The target was an ester cyclase from Roseobacteraceae, possibly a single domain of it.

Target sequence: MAHGEAQIGPEGYLADYHRWRAAFPDGQVKVVNVITGGDGPDGWAVVEFLNRGTQTGPLHSTLGEFPRSGRRMEVRYCSVMRVQDGKVVEGRDYFDSASIARQLGLVD

Starting minibinder sequence: SVKSAVIVVLIIQFLLQNAKSPKELRKKLEEEGAEKLAKKFIEENFIDDDETREKVTKLLKLAFKFIVENPEDDDDDFDFLIKKLFFYLMKNA

This is the structural model for those sequences.
């Protein structure tokens, strides 16, 4: 299972968001679970998401560029977020990239 | 708090899913209001505690205030507006 690179700050989040939105213009993300640790301004959180969309645009990823497939995708993923001084300073997404690739017809 | 910081991120994500330009975001906030949008967020996501519901409502009201008080932002790049809103919510959460 591969995971994405860490996001740092809103610029990183927006760059990832735009890559995803370009591939899946109809994409919808729902929160499934929120788990927090730490009581002060510092700590960690894990957010579990369900992401759905139809790939009607090209997907630009660290694994390469994939032309539109016209296929629908549904993936559950989690984001591990580090909070420092009351602000999210880093996030990482963990998801099953092989499942995404199969759903989109990028592999056998 | 850790929870408040996470909720700001989730609010930003929700707003991005519901508008694609500063003008569209303003129109949606003005026409629906923060409380109706908060209800939509809560219904569309699995949220089952009162603290989170209150924080979502508060943060959407703050987002509404920020957008209404800065009408010149309609000409901004949407990413730039979203970054300004992100920092505003983090500061005032």
């Amino acid at each position: 299972m591969a995971h994405g690179e860490a996001q740092i700050g809103p610029e990183g989040y927006l760059a990832d968001y735009h890559r995803w939105r370009a591939a899946f213009p109809d994409g919808q993300v729902k929160v499934v679970n929120v788990i927090t640790g730490g009581d002060g301004p510092d700590g960690w959180a894990v957010v579990e998401f369900l992401n759905r969309g139809t790939q009607t645009g090209p997907l630009h990823s660290t694994l390469g560029e994939f032309p539109r497939s016209g296929r629908r995708m549904e993936v559950r993923y989690c984001s591990v977020m580090r909070v420092q001084d009351g602000k999210v300073v880093e996030g990482r997404d963990y998801f099953d990239s092989a499942s995404i690739a199969r759903q989109l017809g990028l592999v056998d | 708090s850790v929870k408040s910081a996470v909720i700001v991120v989730l609010i930003i994500q929700f707003l991005l899913q519901n508008a694609k330009s500063p003008k569209e975001l303003r129109k949606k906030l003005e026409e629906e209001g923060a409380e109706k949008l908060a209800k939509k967020f809560i219904e569309e996501n699995f949220i089952d505690d009162d603290e989170t519901r209150e924080k979502v409502t508060k943060l959407l009201k703050l987002a509404f205030k920020f957008i209404v008080e800065n009408p010149e932002d309609d000409d901004d790049d949407f990413d730039f507006l979203i970054k300004k809103l992100f920092f505003y919510l983090m500061k005032n959460a």

Every structure here was predicted, and every binding outcome was computed from those structures rather than measured.

The first design changed the binder's serine 4 to alanine and scored about level with its parent, the starting sequence. Neither side chain made steady contact with the target from this spot in helix 1, so losing the hydroxyl presumably cost little. The replacement was not kept.

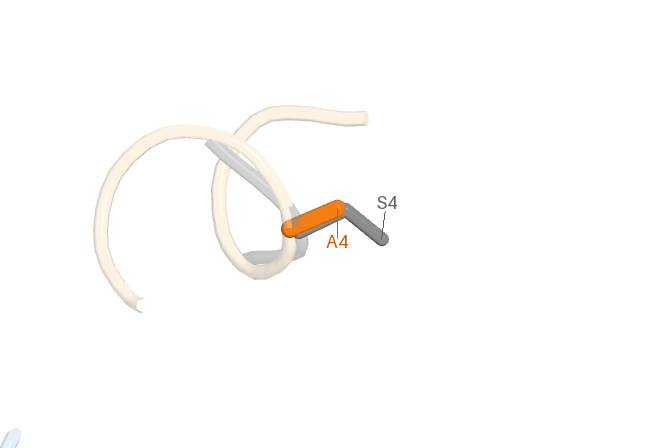
Serine 4 to alanine, with the old side chain gray and the new one orange; target residues, blue in close-ups, are too distant to appear here. Each close-up shows one of several predicted models, with close polar atoms joined by dashes; the text follows the consensus of the predictions, so the two can differ.

Replacing lysine 3 with leucine, also in helix 1, left computed binding essentially unchanged. The lysine had only grazed the target's Thr36, whereas leucine settled against it. That extra nonpolar contact brought no clear benefit, and Lys3 stayed.

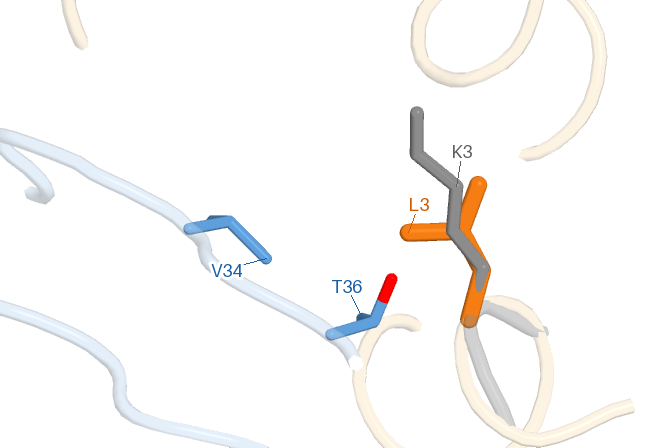
Lysine 3 to leucine, beside target residues Val34 and Thr36.

With valine 9 changed to isoleucine, the design ranked alongside the parent. Both branched side chains rested on the target's Val88, so the added carbon seemed to be accommodated without finding a new partner. The starting sequence remained the parent.

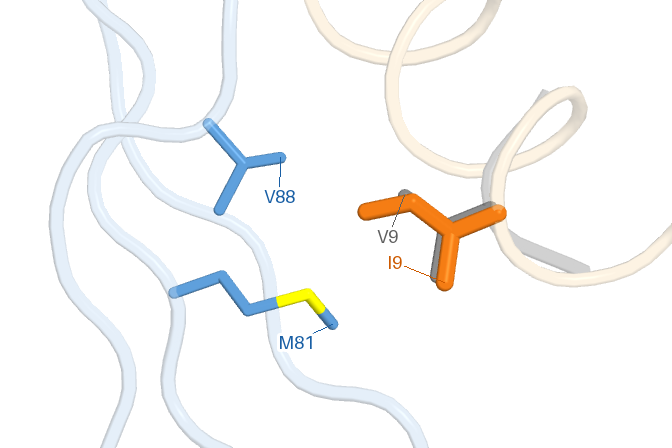
Valine 9 to isoleucine, with the target's Met81 and Val88.

In helix 5, aspartate 79 to threonine was predicted to diminish binding. Aspartate had lain against Leu14 and His18 on a target helix and formed a hydrogen bond with the histidine. Threonine lost His18 and only brushed Leu14. Its hydroxyl sits closer to the backbone than the carboxylate oxygens do and probably could not span the gap. Asp79 was retained.

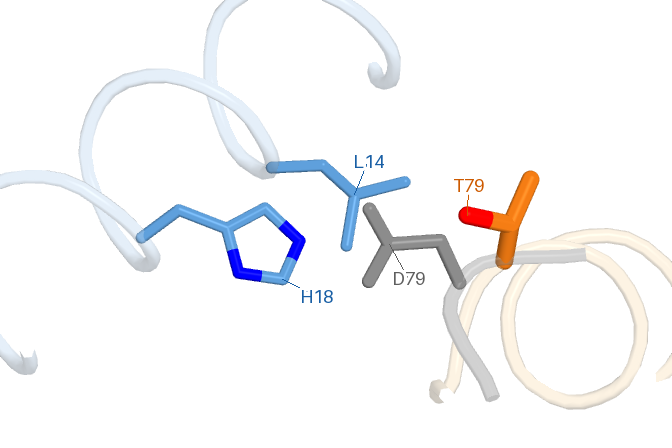
Aspartate 79 to threonine, with the target's Leu14 and His18.

Further along helix 5, phenylalanine 86 to tryptophan scored above the parent. Phenylalanine had touched the target's Pro10, and the larger indole kept that contact while extending to Gly9 and Tyr13. Proline rings and the exposed backbone at glycine suit a flat aromatic face, so broader coverage was the likely source of the gain. The binder's Met90 also picked up target Val88, but that had happened in the Ala4 design without benefit. The Trp86 design became the parent.

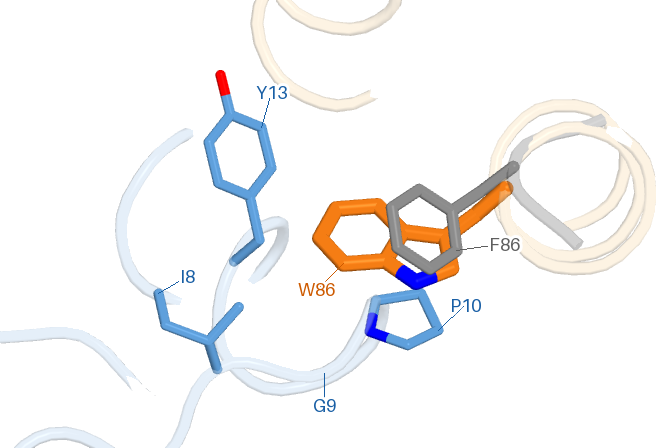
Phenylalanine 86 to tryptophan, among target residues Ile8, Gly9, Pro10 and Tyr13.

On this background, valine 2 to glutamine ranked lower. At the start of helix 1, valine had nestled among the target's Thr36, Gly43 and Val83. Glutamine kept the latter two and hydrogen-bonded to the target backbone at Gly37 and Gly38, but gave up Thr36. The new bonds may not have repaid the cost of ordering a flexible amide and stripping away its water. Val2 stayed.

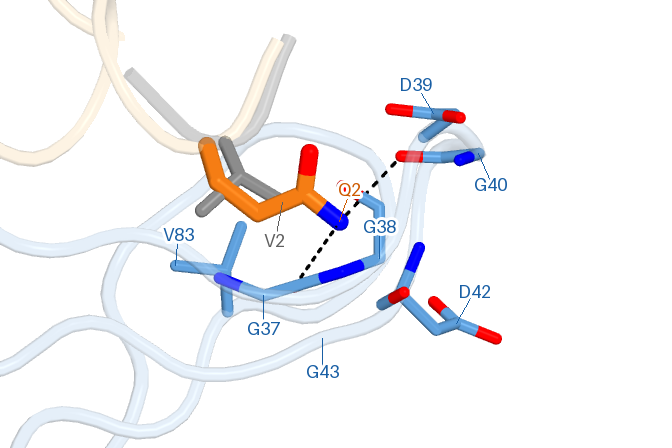
Valine 2 to glutamine, with target residues including Gly37, Gly38, Gly43 and Val83.

When alanine 5 was changed to leucine, computed binding went down. Leucine met the same target residues as alanine, Val83 and Lys87, but contacts dropped out along helix 1: the binder's Val6, Val9 and Leu16 lost the target's Met81, Val88 and Leu14, respectively. This suggested that the bulkier side chain shifted the seating of the helix, and the replacement was discarded.

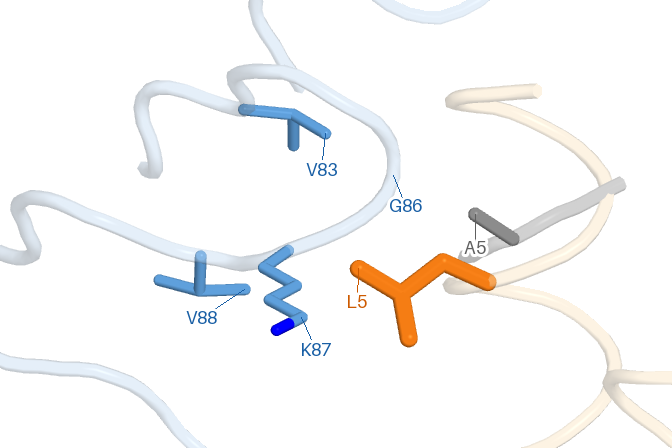
Alanine 5 to leucine, near the target's Val83, Gly86, Lys87 and Val88.

Valine 6 to glutamate scored far below the parent. Valine had leaned on the target's Met81, while glutamate lay against Val34, Ala45 and Val47 on the target's strands. None of those side chains can compensate a charge, so burying a carboxylate there was the probable penalty. The binder's Ala5, Val9 and Leu10 each lost a former partner too. The parent kept its valine.

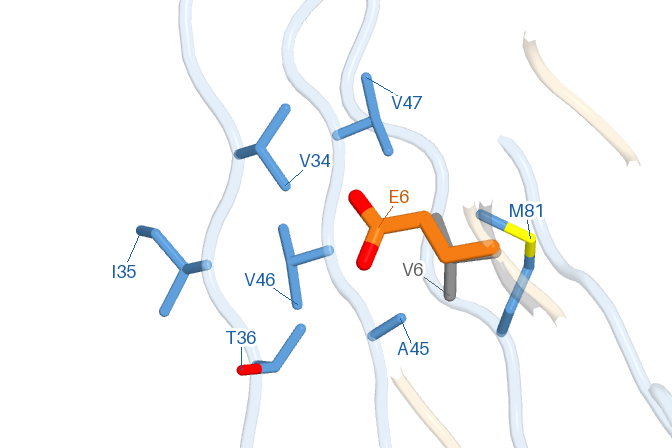
Valine 6 to glutamate, with target residues including Val34, Ala45, Val47 and Met81.

A helical turn away, leucine 10 to glutamine ranked worse than the parent. Leucine had sat against the target's Val31 and Phe49, whereas glutamine made only glancing contact with Val31 and Val34. The two side chains are similar in size, which pointed to the polar amide as a poor match for this hydrophobic surface. The binder's Val6 and Val9 also came away from their partners, and the design was set aside.

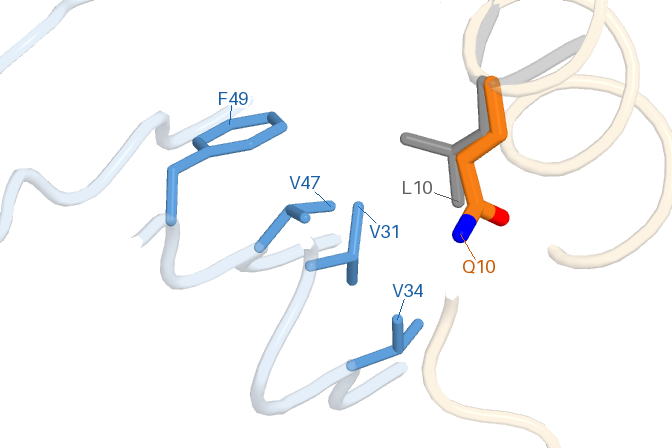
Leucine 10 to glutamine, facing the target's Val31, Val34, Val47 and Phe49.

Changing glutamine 17 to tryptophan made no appreciable difference to the ranking. From helix 1, glutamine had touched the target's Gln28 and Val29 and hydrogen-bonded to the Val29 backbone. Tryptophan gave up that bond and spread across target Tyr17, Trp20, Arg21, Gly27 and Val29, while the binder's Gln13 lost its contact with Val29. Gains and losses may simply have cancelled, and Gln17 remained.

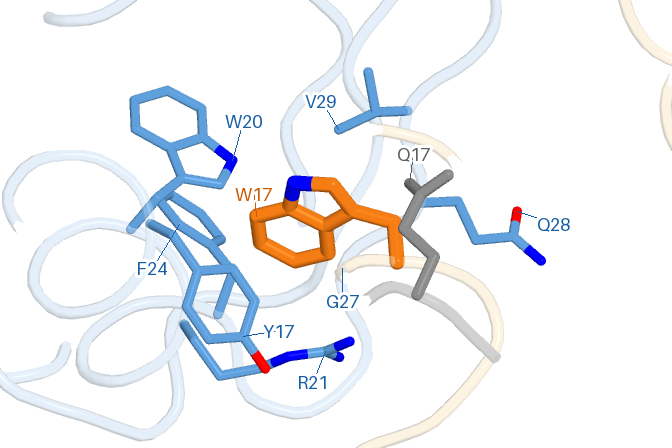
Glutamine 17 to tryptophan, with target residues including Tyr17, Trp20, Arg21, Gln28 and Val29.

Back in helix 5, phenylalanine 87 to isoleucine scored on a par with the parent. The phenyl ring had touched the target's Pro10, and isoleucine found no lasting partner. That contact appeared dispensable, perhaps because the binder's Lys83 and Trp86 already covered the proline. The parent was unchanged.

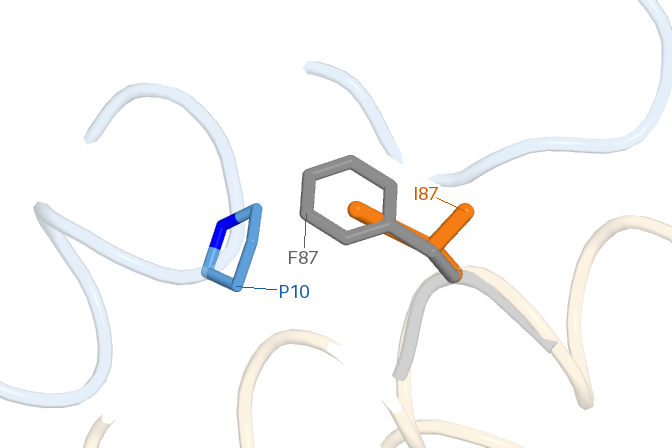
Phenylalanine 87 to isoleucine, next to the target's Pro10.

Computed binding held steady when alanine 5 was replaced with asparagine. Asparagine kept the target's Val83 and exchanged Lys87 for Gly86, whose backbone it hydrogen-bonded. Meanwhile the binder's Val9 and Met90 lost their contacts in the target's Lys87 and Val88 region. Like leucine, asparagine seemed to disturb the surrounding packing, but its hydrogen bond may have made up the difference. Ala5 was kept.

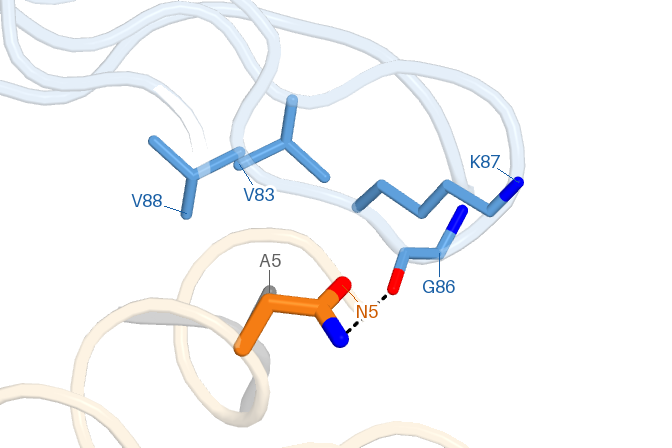
Alanine 5 to asparagine, with the target's Val83, Gly86, Lys87 and Val88.

Leucine 10 to glycine was predicted to diminish binding sharply. With no side chain, the position lost the target's Val31 and Phe49, and the binder's Val6 parted from target Met81. Glycine probably left a hollow in the interface, and its flexible backbone may also have weakened helix 1. It was not carried forward.

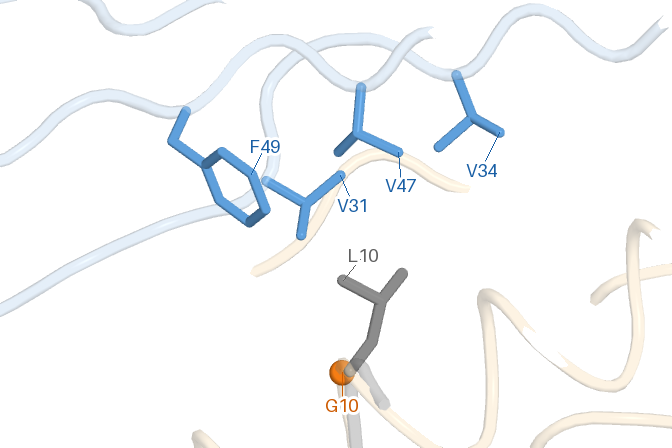
Leucine 10 to glycine, opposite target residues Val31, Val34, Val47 and Phe49.

Leucine 10 to alanine ranked lower than the parent, though by less than glycine had. The methyl group scarcely reached the target's Val31 and missed Phe49, and binder Val6 again lost target Met81. Alanine favors helices, so missing nonpolar bulk was the likelier explanation. Together with glutamine and glycine, it implied that this position needed both size and hydrophobicity. Leu10 stayed.

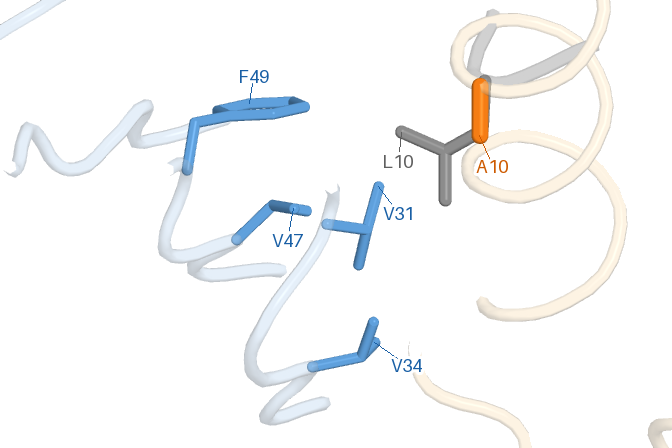
Leucine 10 to alanine, with the target's Val31, Val34, Val47 and Phe49.

Valine 9 to isoleucine, now made in the presence of Trp86, again scored about the same as its parent. Isoleucine held the target's Val88 as valine had. Elsewhere the binder's Val2 gained a backbone hydrogen bond to target Gly40, while its Ala5 and Met90 lost contacts, a rearrangement with no evident net value. The replacement was not adopted.

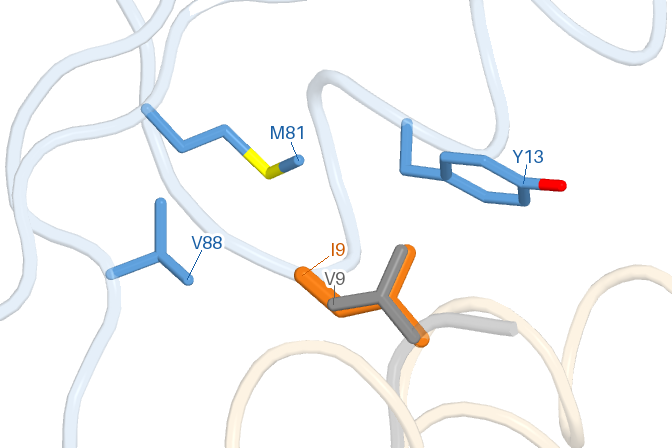
Valine 9 to isoleucine, among the target's Tyr13, Met81 and Val88.

In the loop after helix 3, phenylalanine 46 to aspartate was predicted to boost binding. Phenylalanine had rested on the target's Val32 and shared a main-chain hydrogen bond with Val31. Aspartate traded both for a salt bridge to target Lys30, and the binder's Gln17 stopped packing against target Val29 while still bonding to its backbone. The charge pair apparently outweighed those losses, plausibly because this carboxylate, unlike the one at position 6, had a positive partner. Asp46 was carried forward.

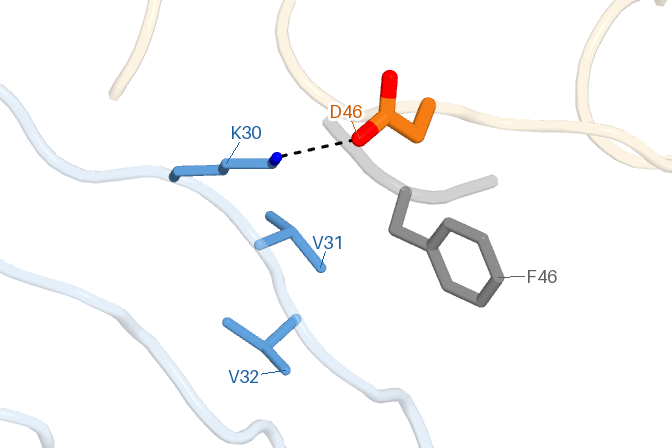
Phenylalanine 46 to aspartate, alongside the target's Lys30, Val31 and Val32.

The best design overall combined phenylalanine 86 to tryptophan with phenylalanine 46 to aspartate. It ranked far higher than the starting sequence, and its interface was predicted with confidence.

Final minibinder sequence: SVKSAVIVVLIIQFLLQNAKSPKELRKKLEEEGAEKLAKKFIEENDIDDDETREKVTKLLKLAFKFIVENPEDDDDDFDFLIKKLWFYLMKNA

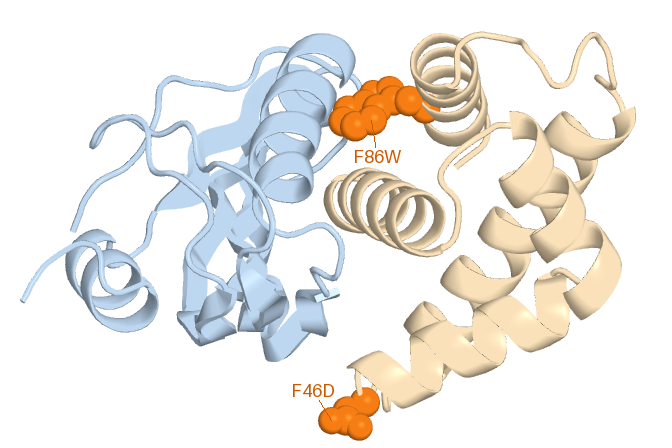
The whole final complex, with the target pale blue, the binder pale orange and the changed side chains, Asp46 and Trp86, as orange spheres.

The predictions favored a binder that laid nonpolar side chains from helix 1 across the target's strands: Val2 against Thr36 and Val83, Val6 against Met81, valine or isoleucine at position 9 against Val88, and a full-sized hydrophobe, Leu10, against Val31 and Phe49. Position 5 accepted alanine or a hydrogen-bonding asparagine. On helix 5, they favored a broad aromatic at position 86, covering the target's Gly9, Pro10 and Tyr13, and an aspartate at position 79 within reach of target His18. At loop position 46, they preferred an acidic side chain paired with target Lys30. The binder's Gln13, Leu16, Asn45, Ile82, Lys83 and Met90 also lined the modelled interface, but were never varied.

The replacements to avoid, by the same predictions, were above all a negative charge at position 6 and glycine at position 10, followed by glutamine at 2 or 10, alanine at 10, leucine at 5 and threonine at 79. Extra contact alone, as at positions 3 and 17, was not enough to raise computed binding.